Scientist: The target is the heat shock protein HslJ from Flavobacterium.

Target sequence: MSGDKLPYSVRIEIVKEGQSIKLSGCGNYITDFRLHDIWVLEKLNGEIVTSENFARELPNLEINSISNTFMGFAGCNRMNGTIFFEKGLLRFTDVVTTKMACGENNKEVVFLKTLQSTTHYKVENLRLTLTNSSGNKLVFKKVD

Starting minibinder: QDYEEKERFTLYSLDPAKGEIVLQSKKGIRLVVELPKDDFPELEKFVKDRDPEIIATIRRRKKQ

Folding the sequences together gives this model.
């Protein structure tokens, strides 16, 4: 049993008609499959963003809900890392970026800071909303 | 860290070849659990005819 893949111990009681069995194993939460998609940033903290707010193009985010990884573009630099999904909460961890100089007047730093502090998500109406504990939000639209 | 309370699930799927079951809570949260494959014959018999009530206690394992 690989501890990193199944980080929870789980004790189970199954009850039927006054009888029960008890089982023990290791487990993990299954990441919401709806996250498994390509997402393009639409809003940052309530404001619609355009390519003018970023050095090259709008940020995008590709999530792999099976491997629990992400990759994408933060507006100037490429990014990748791990997602952590626990009890329906979502965090972006081990975030690595390239280190290109991006010029002035871009929102990449705010975007990355908000992404890395994300704790909650919602998928609704072809949008992915990421929210941190301070109420800061990223809203993405599904590609396609 | 506060996973001492019991939580109710239903059985979403059972895969004896992989030694896995999938549990689903009322809110739709899914949990995969690896069980010893030797447990599956008794488990399959026990759950065969009805949706059983499943109570799970979940704790994060500490790394050494």
């Amino acid at each position: 049993m690989s501890g990193d893949k199944l980080p929870y111990s789980v004790r189970i009681e199954i009850v039927k008609e006054g009888q029960s069995i008890k089982l023990s194993g290791c487990g993990n939460y299954i990441t919401d499959f709806r996250l498994h998609d390509i997402w393009v940033l639409e809003k940052l903290n309530g404001e619609i963003v355009t390519s003018e707010n970023f050095a090259r193009e709008l940020p995008n985010l590709e999530i792999n809900s099976i491997s629990n990884t992400f990759m994408g573009f933060a507006g100037c630099n490429r990014m990748n890392g791990t997602i952590f999904f626990e009890k329906g909460l979502l965090r972006f961890t081990d975030v690595v970026t390239t280190k290109m100089a991006c010029g002035e007047n871009n929102k990449e730093v705010v975007f990355l800071k908000t992404l890395q502090s994300t704790t909650h998500y919602k998928v609704e109406n072809l949008r992915l909303t990421l929210t941190n504990s301070s109420g800061n939000k990223l809203v993405f639209k599904k590609v396609d | 860290q506060d996973y001492e309370e019991k939580e109710r699930f239903t059985l979403y799927s059972l895969d004896p070849a992989k030694g896995e079951i999938v549990l689903q809570s009322k809110k739709g949260i899914r949990l995969v659990v690896e069980l010893p494959k030797d447990d599956f014959p008794e488990l399959e018999k026990f759950v065969k005819d009805r949706d059983p009530e499943i109570i799970a206690t979940i704790r994060r394992r500490k790394k050494q």

Colleague: Every structure and binding outcome here is a prediction from a model of the complex, with nothing measured.

Scientist: The first candidate changes the binder's glutamate 34 to proline in strand 3 and threonine 57 to asparagine in strand 4. What happens?

Colleague: It ranks level with the starting design, which remains the parent. Proline has no amide hydrogen to donate, and position 34 loses its backbone hydrogen bond to target Cys26, though it still touches Leu6. Asn57 keeps the backbone bond to target Arg11 but no longer rests against it.

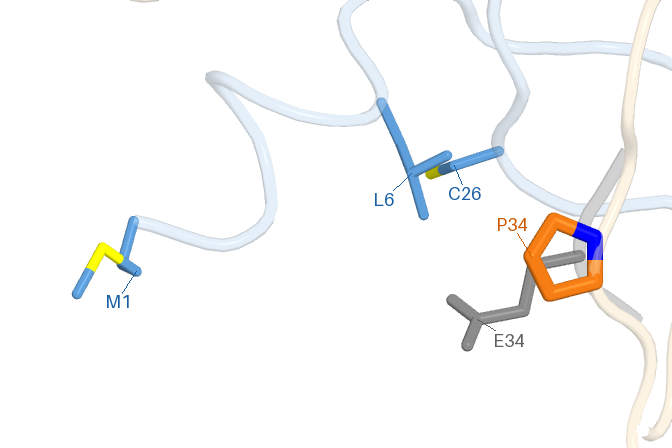
Glutamate 34 to proline near target Met1, Leu6 and Cys26, with the old side chain gray, the new one orange and target residues blue. Here and below, any dashes link polar atoms that lie close in one sampled model; the discussion ignores those that don't recur across predictions.

Scientist: What about glutamate 7 to aspartate in strand 1, leucine 43 to phenylalanine in the helix, and proline 52 to valine in a loop?

Colleague: Predicted affinity increases, and this becomes the parent. Where Leu43 reached only target Leu23, the larger Phe43 also reaches Ile14. Val52 keeps proline's contact with target Ile14 and adds Lys16. Position 7 has no lasting contact in either form. Fuller coverage of the nonpolar patch is a plausible cause, but the substitutions share the credit.

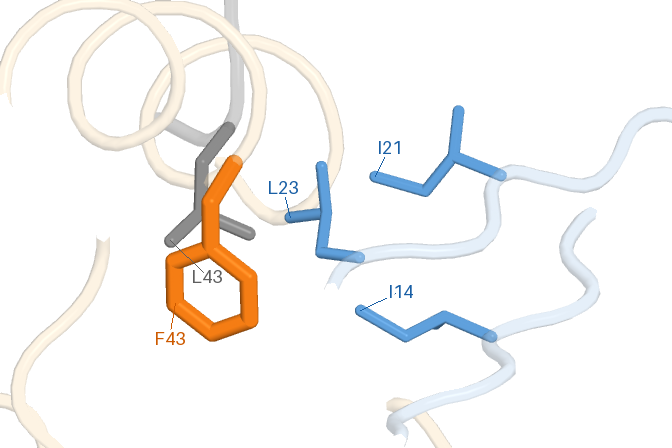
Leucine 43 to phenylalanine, with target Ile14, Ile21 and Leu23.

Scientist: Next, arginine 30 to tyrosine in strand 3, plus arginine 50 to isoleucine and arginine 61 to lysine in loops?

Colleague: That scores far below the parent. Tyr30 keeps the backbone bond and contact with target Ile30, and now also meets Asp32. Position 50 stays off the target, and Lys61 reproduces arginine's contacts. Losing positive charge near an aspartate might hurt, but the contacts don't explain so large a drop.

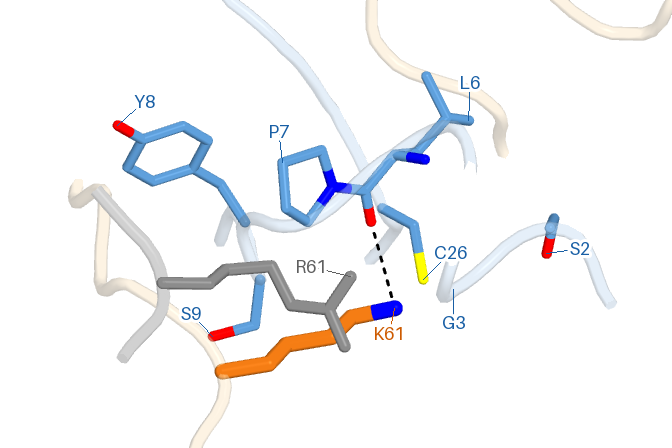
Arginine 61 to lysine beside target Leu6, Pro7, Tyr8, Ser9 and Cys26.

Scientist: How do tyrosine 3 to phenylalanine and glutamate 5 to alanine, both in strand 1, fare?

Colleague: They outperform the parent in silico and are carried forward. Phe3 gives up a hydrogen bond to target Tyr29, but its ring stays against Tyr8, Tyr29 and Glu86 and adds Lys87. Ala5 still touches target Lys87, without glutamate's salt bridge. Exposed polar pairs compete with water, so nonpolar contact may be worth more here, though neither substitution is tested alone.

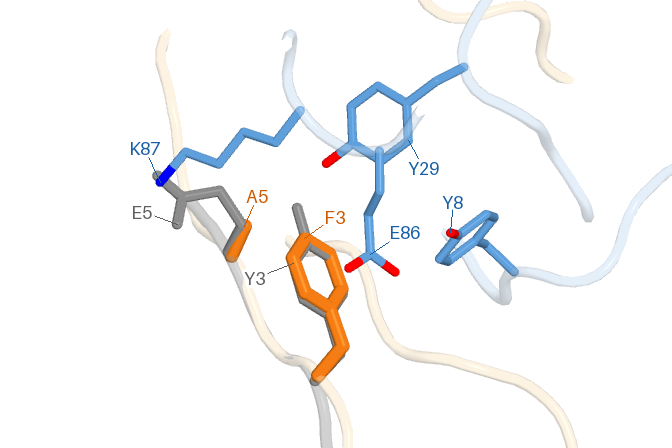
Tyrosine 3 to phenylalanine and glutamate 5 to alanine, with target Tyr8, Tyr29, Glu86 and Lys87.

Scientist: And aspartate 39 to serine in the helix, with isoleucine 55 to valine in strand 4?

Colleague: Predicted affinity holds steady, so the parent stays. Ser39 only grazes target Leu23, which aspartate leaned on. Position 55 bonds to target Glu13 through its backbone, which valine does equally well.

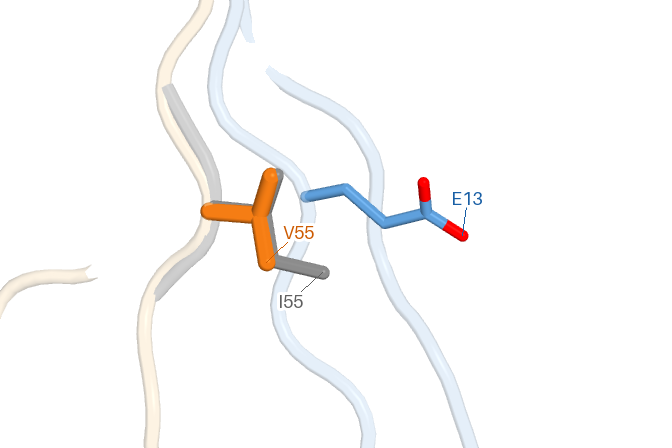
Isoleucine 55 to valine opposite target Glu13.

Scientist: Suppose we change phenylalanine 3 to alanine and, in strand 4, isoleucine 58 to arginine and arginine 60 to histidine.

Colleague: The candidate ranks much lower. Ala3 loses the ring's contacts with target Tyr8, Tyr29 and Glu86. Arg58 hydrogen-bonds to target Tyr29 but leaves Tyr8, bringing charge where isoleucine lay among nonpolar groups. His60 touches target Pro7 and Tyr8 but lacks arginine's salt bridge to Glu86. All three disturb one neighborhood, and any could contribute.

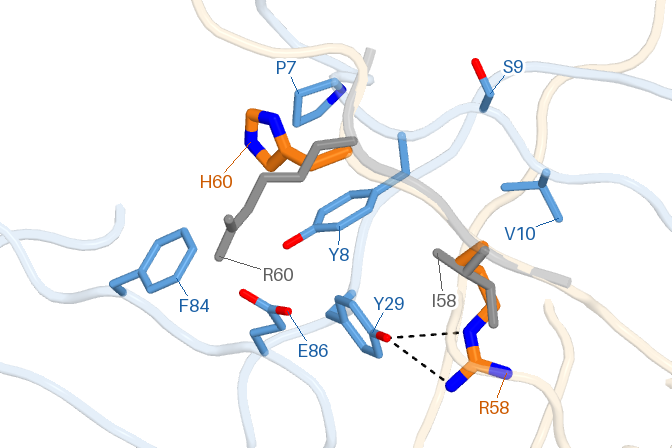
Isoleucine 58 to arginine and arginine 60 to histidine, with target Tyr8, Val10, Tyr29 and Glu86.

Scientist: What about phenylalanine 3 to asparagine with valine 52 to phenylalanine?

Colleague: It underperforms in silico. Small, polar Asn3 leaves the target's tyrosines and merely brushes Lys87, while binder Arg60 loses its salt bridge to target Glu86. Phe52, despite its size, keeps target Ile14 but drops Lys16. As with alanine, the missing ring at position 3 is a likely contributor.

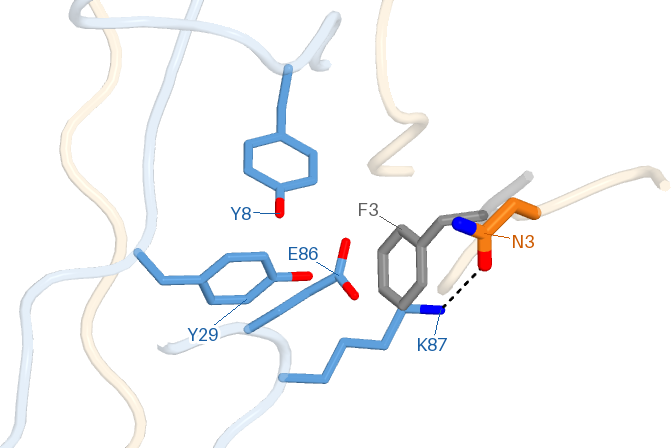
Phenylalanine 3 to asparagine, with target Tyr8, Tyr29, Glu86 and Lys87.

Scientist: Now leucine 31 to arginine and valine 33 to leucine in strand 3, with proline 36 to serine in the following loop?

Colleague: Predicted affinity decreases sharply. Leu31 covered target Val10, Asn28 and Tyr29, whereas arginine retains only Tyr29. Leu33 keeps target Val10, Ile12 and Gly25 and adds Cys26, and Ser36 loses a faint contact with target Ser24. I suspect the charge at position 31, since it is costly to bury, but that is an inference.

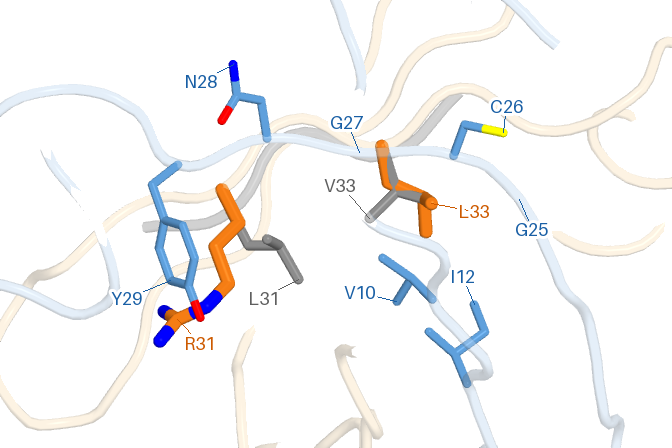
Leucine 31 to arginine and valine 33 to leucine, with target Val10, Ile12, Gly25, Cys26, Asn28 and Tyr29.

Scientist: Take glutamate 42 to alanine and phenylalanine 46 to leucine in the helix, along with threonine 57 to lysine.

Colleague: This one ranks lower. Phe46 spans target Ile14, Lys16, Gln19, Ser20 and Ile21, and hydrogen-bonds to Lys16 through its backbone. Leucine keeps just the two isoleucines. Position 42 has no persistent contact either way, and Lys57 preserves the backbone bond to target Arg11. The smaller footprint at 46 may be responsible, although binder Arg60 also loses its salt bridge.

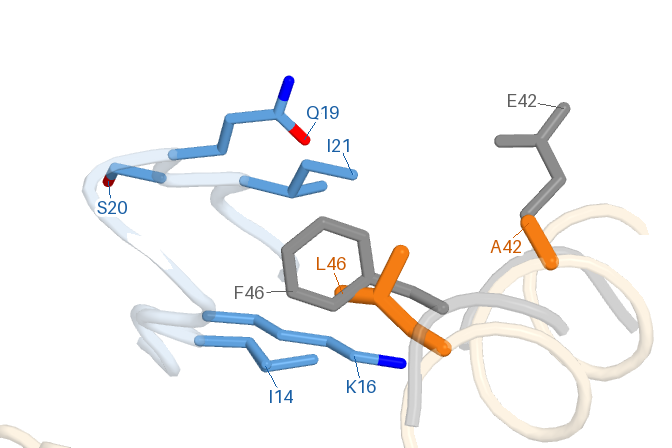
Phenylalanine 46 to leucine and glutamate 42 to alanine, with target Ile14, Lys16, Gln19, Ser20 and Ile21.

Scientist: How about alanine 5 to leucine, phenylalanine 43 to leucine and arginine 60 to methionine?

Colleague: It underperforms badly in silico. Leu5 still meets target Lys87, but Leu43 gives up target Ile14. Neutral Met60 lies against target Pro7 and Tyr8 and cannot form the salt bridge to Glu86. Binder Phe3 also comes away from target Tyr8, Tyr29 and Glu86, so two separate patches lose contact.

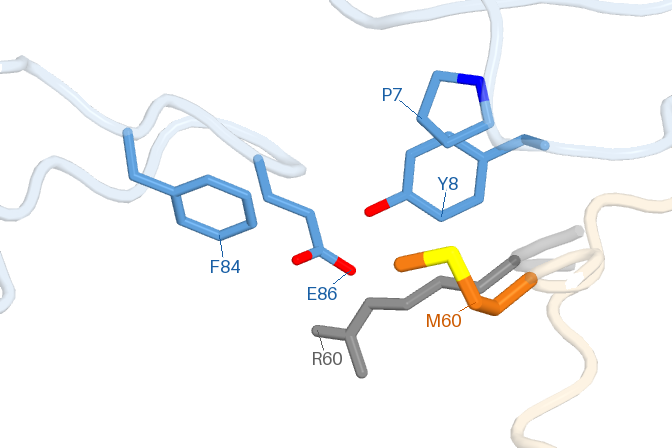
Arginine 60 to methionine, with target Pro7, Tyr8, Phe84 and Glu86.

Scientist: And alanine 5 to serine, valine 22 to threonine in strand 2, and arginine 61 to isoleucine?

Colleague: It scores on a par with the parent, which we keep. Ser5 adds a hydrogen bond to target Lys87, while Thr22 nearly loses valine's contact with target Ile30. Ile61 keeps the backbone bond to target Pro7 but drops the bond to Leu6 and the contact with Cys26. These changes may be minor or may cancel out.

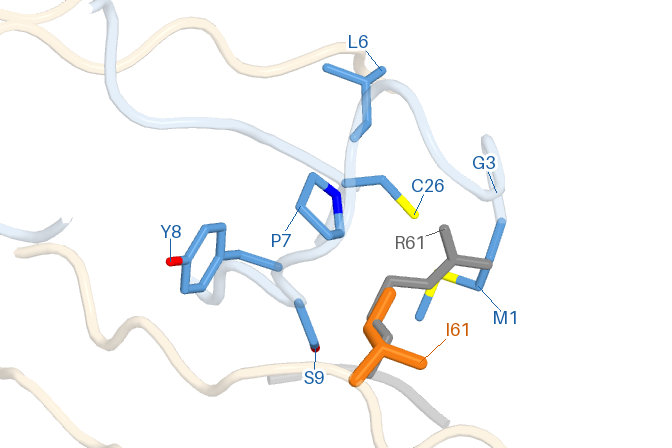
Arginine 61 to isoleucine, with target Leu6, Pro7, Tyr8, Ser9 and Cys26.

Scientist: What comes of arginine 30 to isoleucine with phenylalanine 46 to tyrosine?

Colleague: A large decrease in predicted affinity. The isoleucine keeps arginine's backbone bond and extends its contacts to target Asp32 and Phe33. Tyr46 adds only a hydroxyl, yet retains just target Ile14 and Ile21, as leucine did. Binder Phe3 also loses most of its contacts. The site at 46 may suit phenylalanine specifically, but both replacements of binder Arg30 also accompany steep drops, so the cause is unresolved.

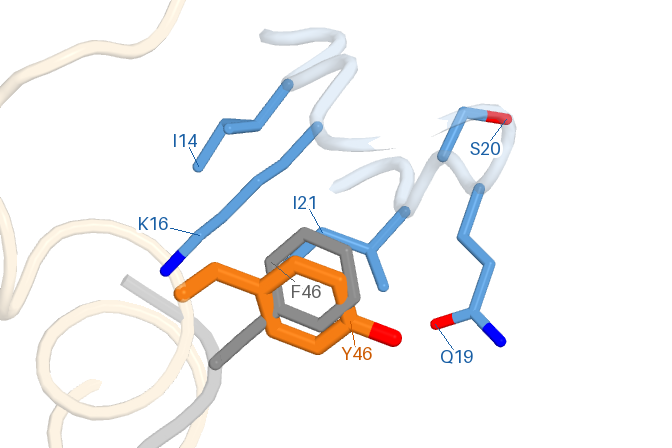
Phenylalanine 46 to tyrosine, with target Ile14, Lys16, Gln19, Ser20 and Ile21.

Scientist: Then lysine 48 to isoleucine in a loop, with arginine 60 to glutamate?

Colleague: That ranks far lower. Position 48 makes no lasting target contact before or after. Glu60 still touches target Tyr8, but the salt bridge is gone and a negative charge replaces the partner of target Glu86. That reversal is the likeliest explanation, and it fits the results with histidine and methionine.

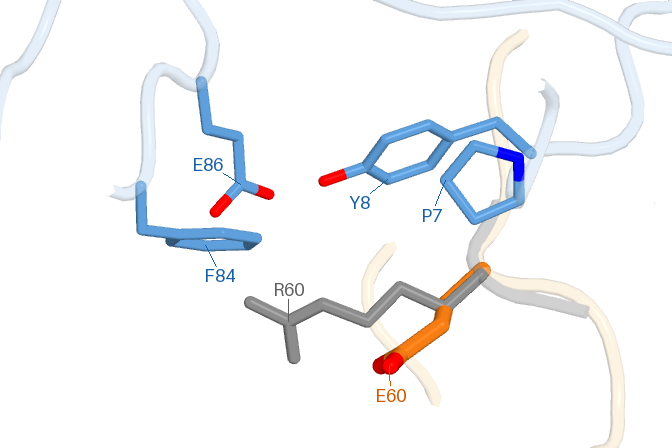
Arginine 60 to glutamate, with target Pro7, Tyr8, Phe84 and Glu86.

Scientist: What about leucine 35 to phenylalanine in strand 3, isoleucine 58 to valine, and lysine 63 to glycine near the chain's end?

Colleague: Predicted affinity is essentially unchanged, and so is the parent. Phe35 sits against target Leu23 as leucine did. Val58 keeps target Tyr8, Val10 and Tyr29, and position 63 stays clear of the target. Both interface positions remain hydrophobic, which may matter more than their exact size.

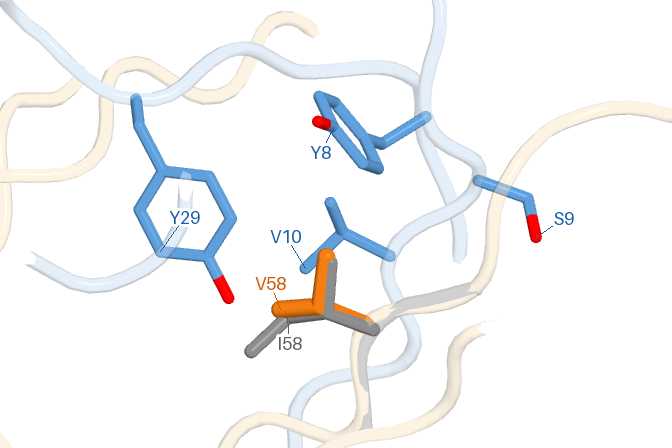
Isoleucine 58 to valine, with target Tyr8, Ser9, Val10 and Tyr29.

Scientist: Consider glutamate 34 to threonine, proline 36 to asparagine and arginine 60 to methionine.

Colleague: The candidate scores far below the parent. Thr34 keeps the backbone bond to target Cys26 but leaves Leu6. Asn36 gains hydrogen bonds to target Ser24, while binder Leu35 loses target Leu23. Met60 again forfeits the salt bridge to target Glu86, a loss the new bonds apparently cannot offset.

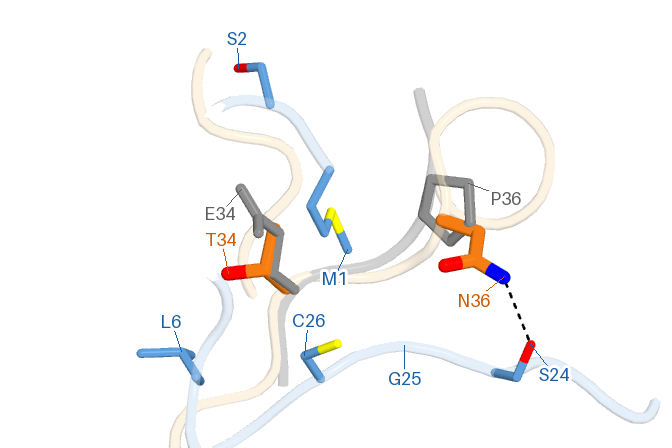
Glutamate 34 to threonine and proline 36 to asparagine, with target Leu6, Ser24, Gly25 and Cys26.

Scientist: And proline 36 to lysine, isoleucine 54 to valine in strand 4, and arginine 61 to proline?

Colleague: It ranks about even, so nothing is carried forward. Lys36 gains a backbone bond to target Ser24 and touches Met1, and Val54 meets target Ile12 as well as Ile14. Pro61 loses arginine's hydrogen bonds and only skims target Pro7 and Tyr8. Either the gains compensate, or position 61 matters less than its contacts suggest.

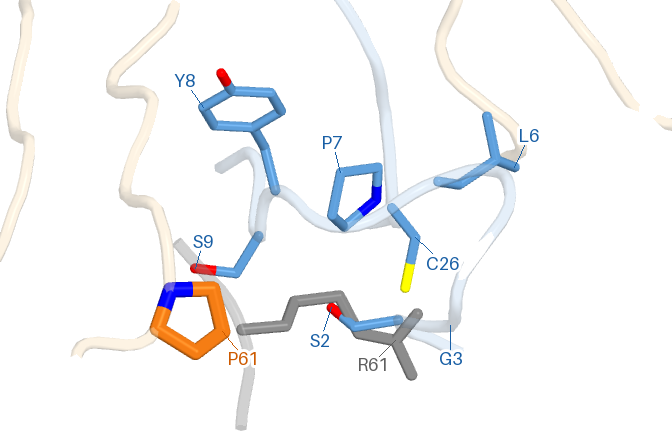
Arginine 61 to proline, with target Leu6, Pro7, Tyr8, Ser9 and Cys26.

Scientist: How does isoleucine 58 to valine do alongside arginine 61 to lysine?

Colleague: It matches the parent in silico without displacing it. Val58 again holds isoleucine's contacts, and Lys61 keeps the bonds to target Leu6 and Pro7, losing only the contact with Ser9. This suggests that the earlier drop involving Lys61 came from the substitutions at 30 or 50.

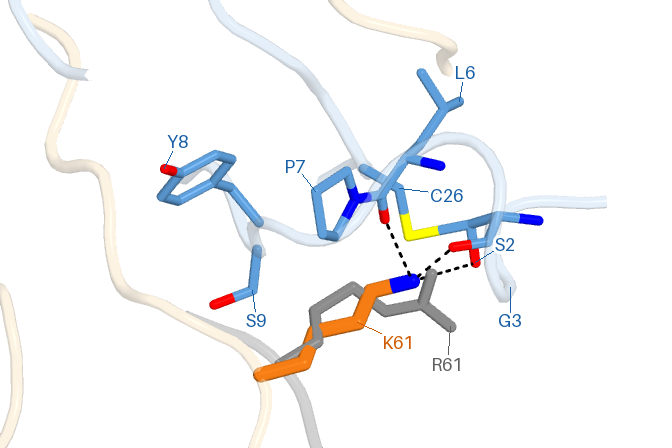
Arginine 61 to lysine, with target Leu6, Pro7, Tyr8, Ser9 and Cys26.

Scientist: And glutamate 53 to aspartate in strand 4, also with arginine 61 to lysine?

Colleague: Predicted affinity stays about the same. Either acid at 53 makes only glancing contact with target Glu13, Ile14 and Val15, so shortening it changes little. Lys61 behaves as it just did.

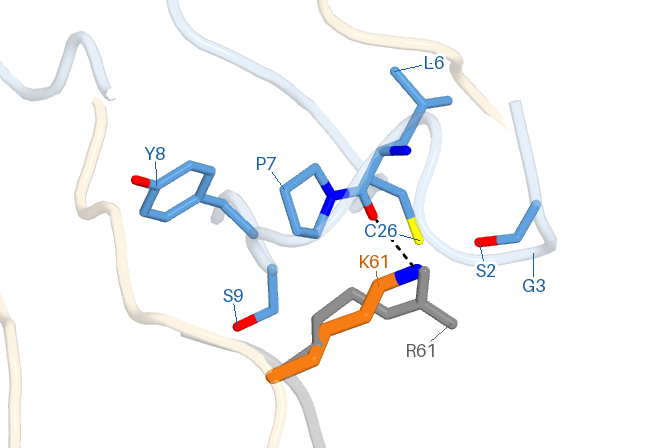
Arginine 61 to lysine near target Pro7, Tyr8, Ser9 and Cys26.

Scientist: Which design is best overall?

Colleague: The standing parent, which carries tyrosine 3 to phenylalanine, glutamate 5 to alanine, glutamate 7 to aspartate, leucine 43 to phenylalanine and proline 52 to valine. It ranks far higher than the start, and its interface is predicted with confidence.

Final sequence: QDFEAKDRFTLYSLDPAKGEIVLQSKKGIRLVVELPKDDFPEFEKFVKDRDVEIIATIRRRKKQ

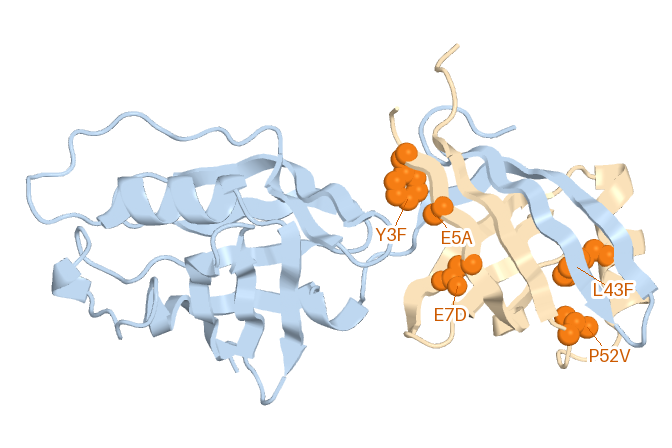
The final complex, with the target pale blue, the binder pale orange and side chains that differ from the start as orange spheres.

Scientist: So what does this target want from a binder?

Colleague: The predictions favor two binder strands paired with the target's backbone, strand 3 along target Cys26 to Ile30 and strand 4 along Ser9 to Glu13. Around target Tyr8, Val10 and Tyr29, they favor phenylalanine at binder position 3, leucine at 31, and isoleucine or valine at 58, with Arg60 bridging to target Glu86. Over target Ile14, Lys16, Ile21 and Leu23, they favor phenylalanines at binder positions 43 and 46 and valine at 52. Alanine or serine suits position 5, and position 61 is permissive.

Because the substitutions come in groups, each preference is an inference. Still, the predictions argue against removing the ring at 3, putting charge at 31 or 58, placing leucine or tyrosine at 46, or replacing the arginine at 60 and, less certainly, the one at 30.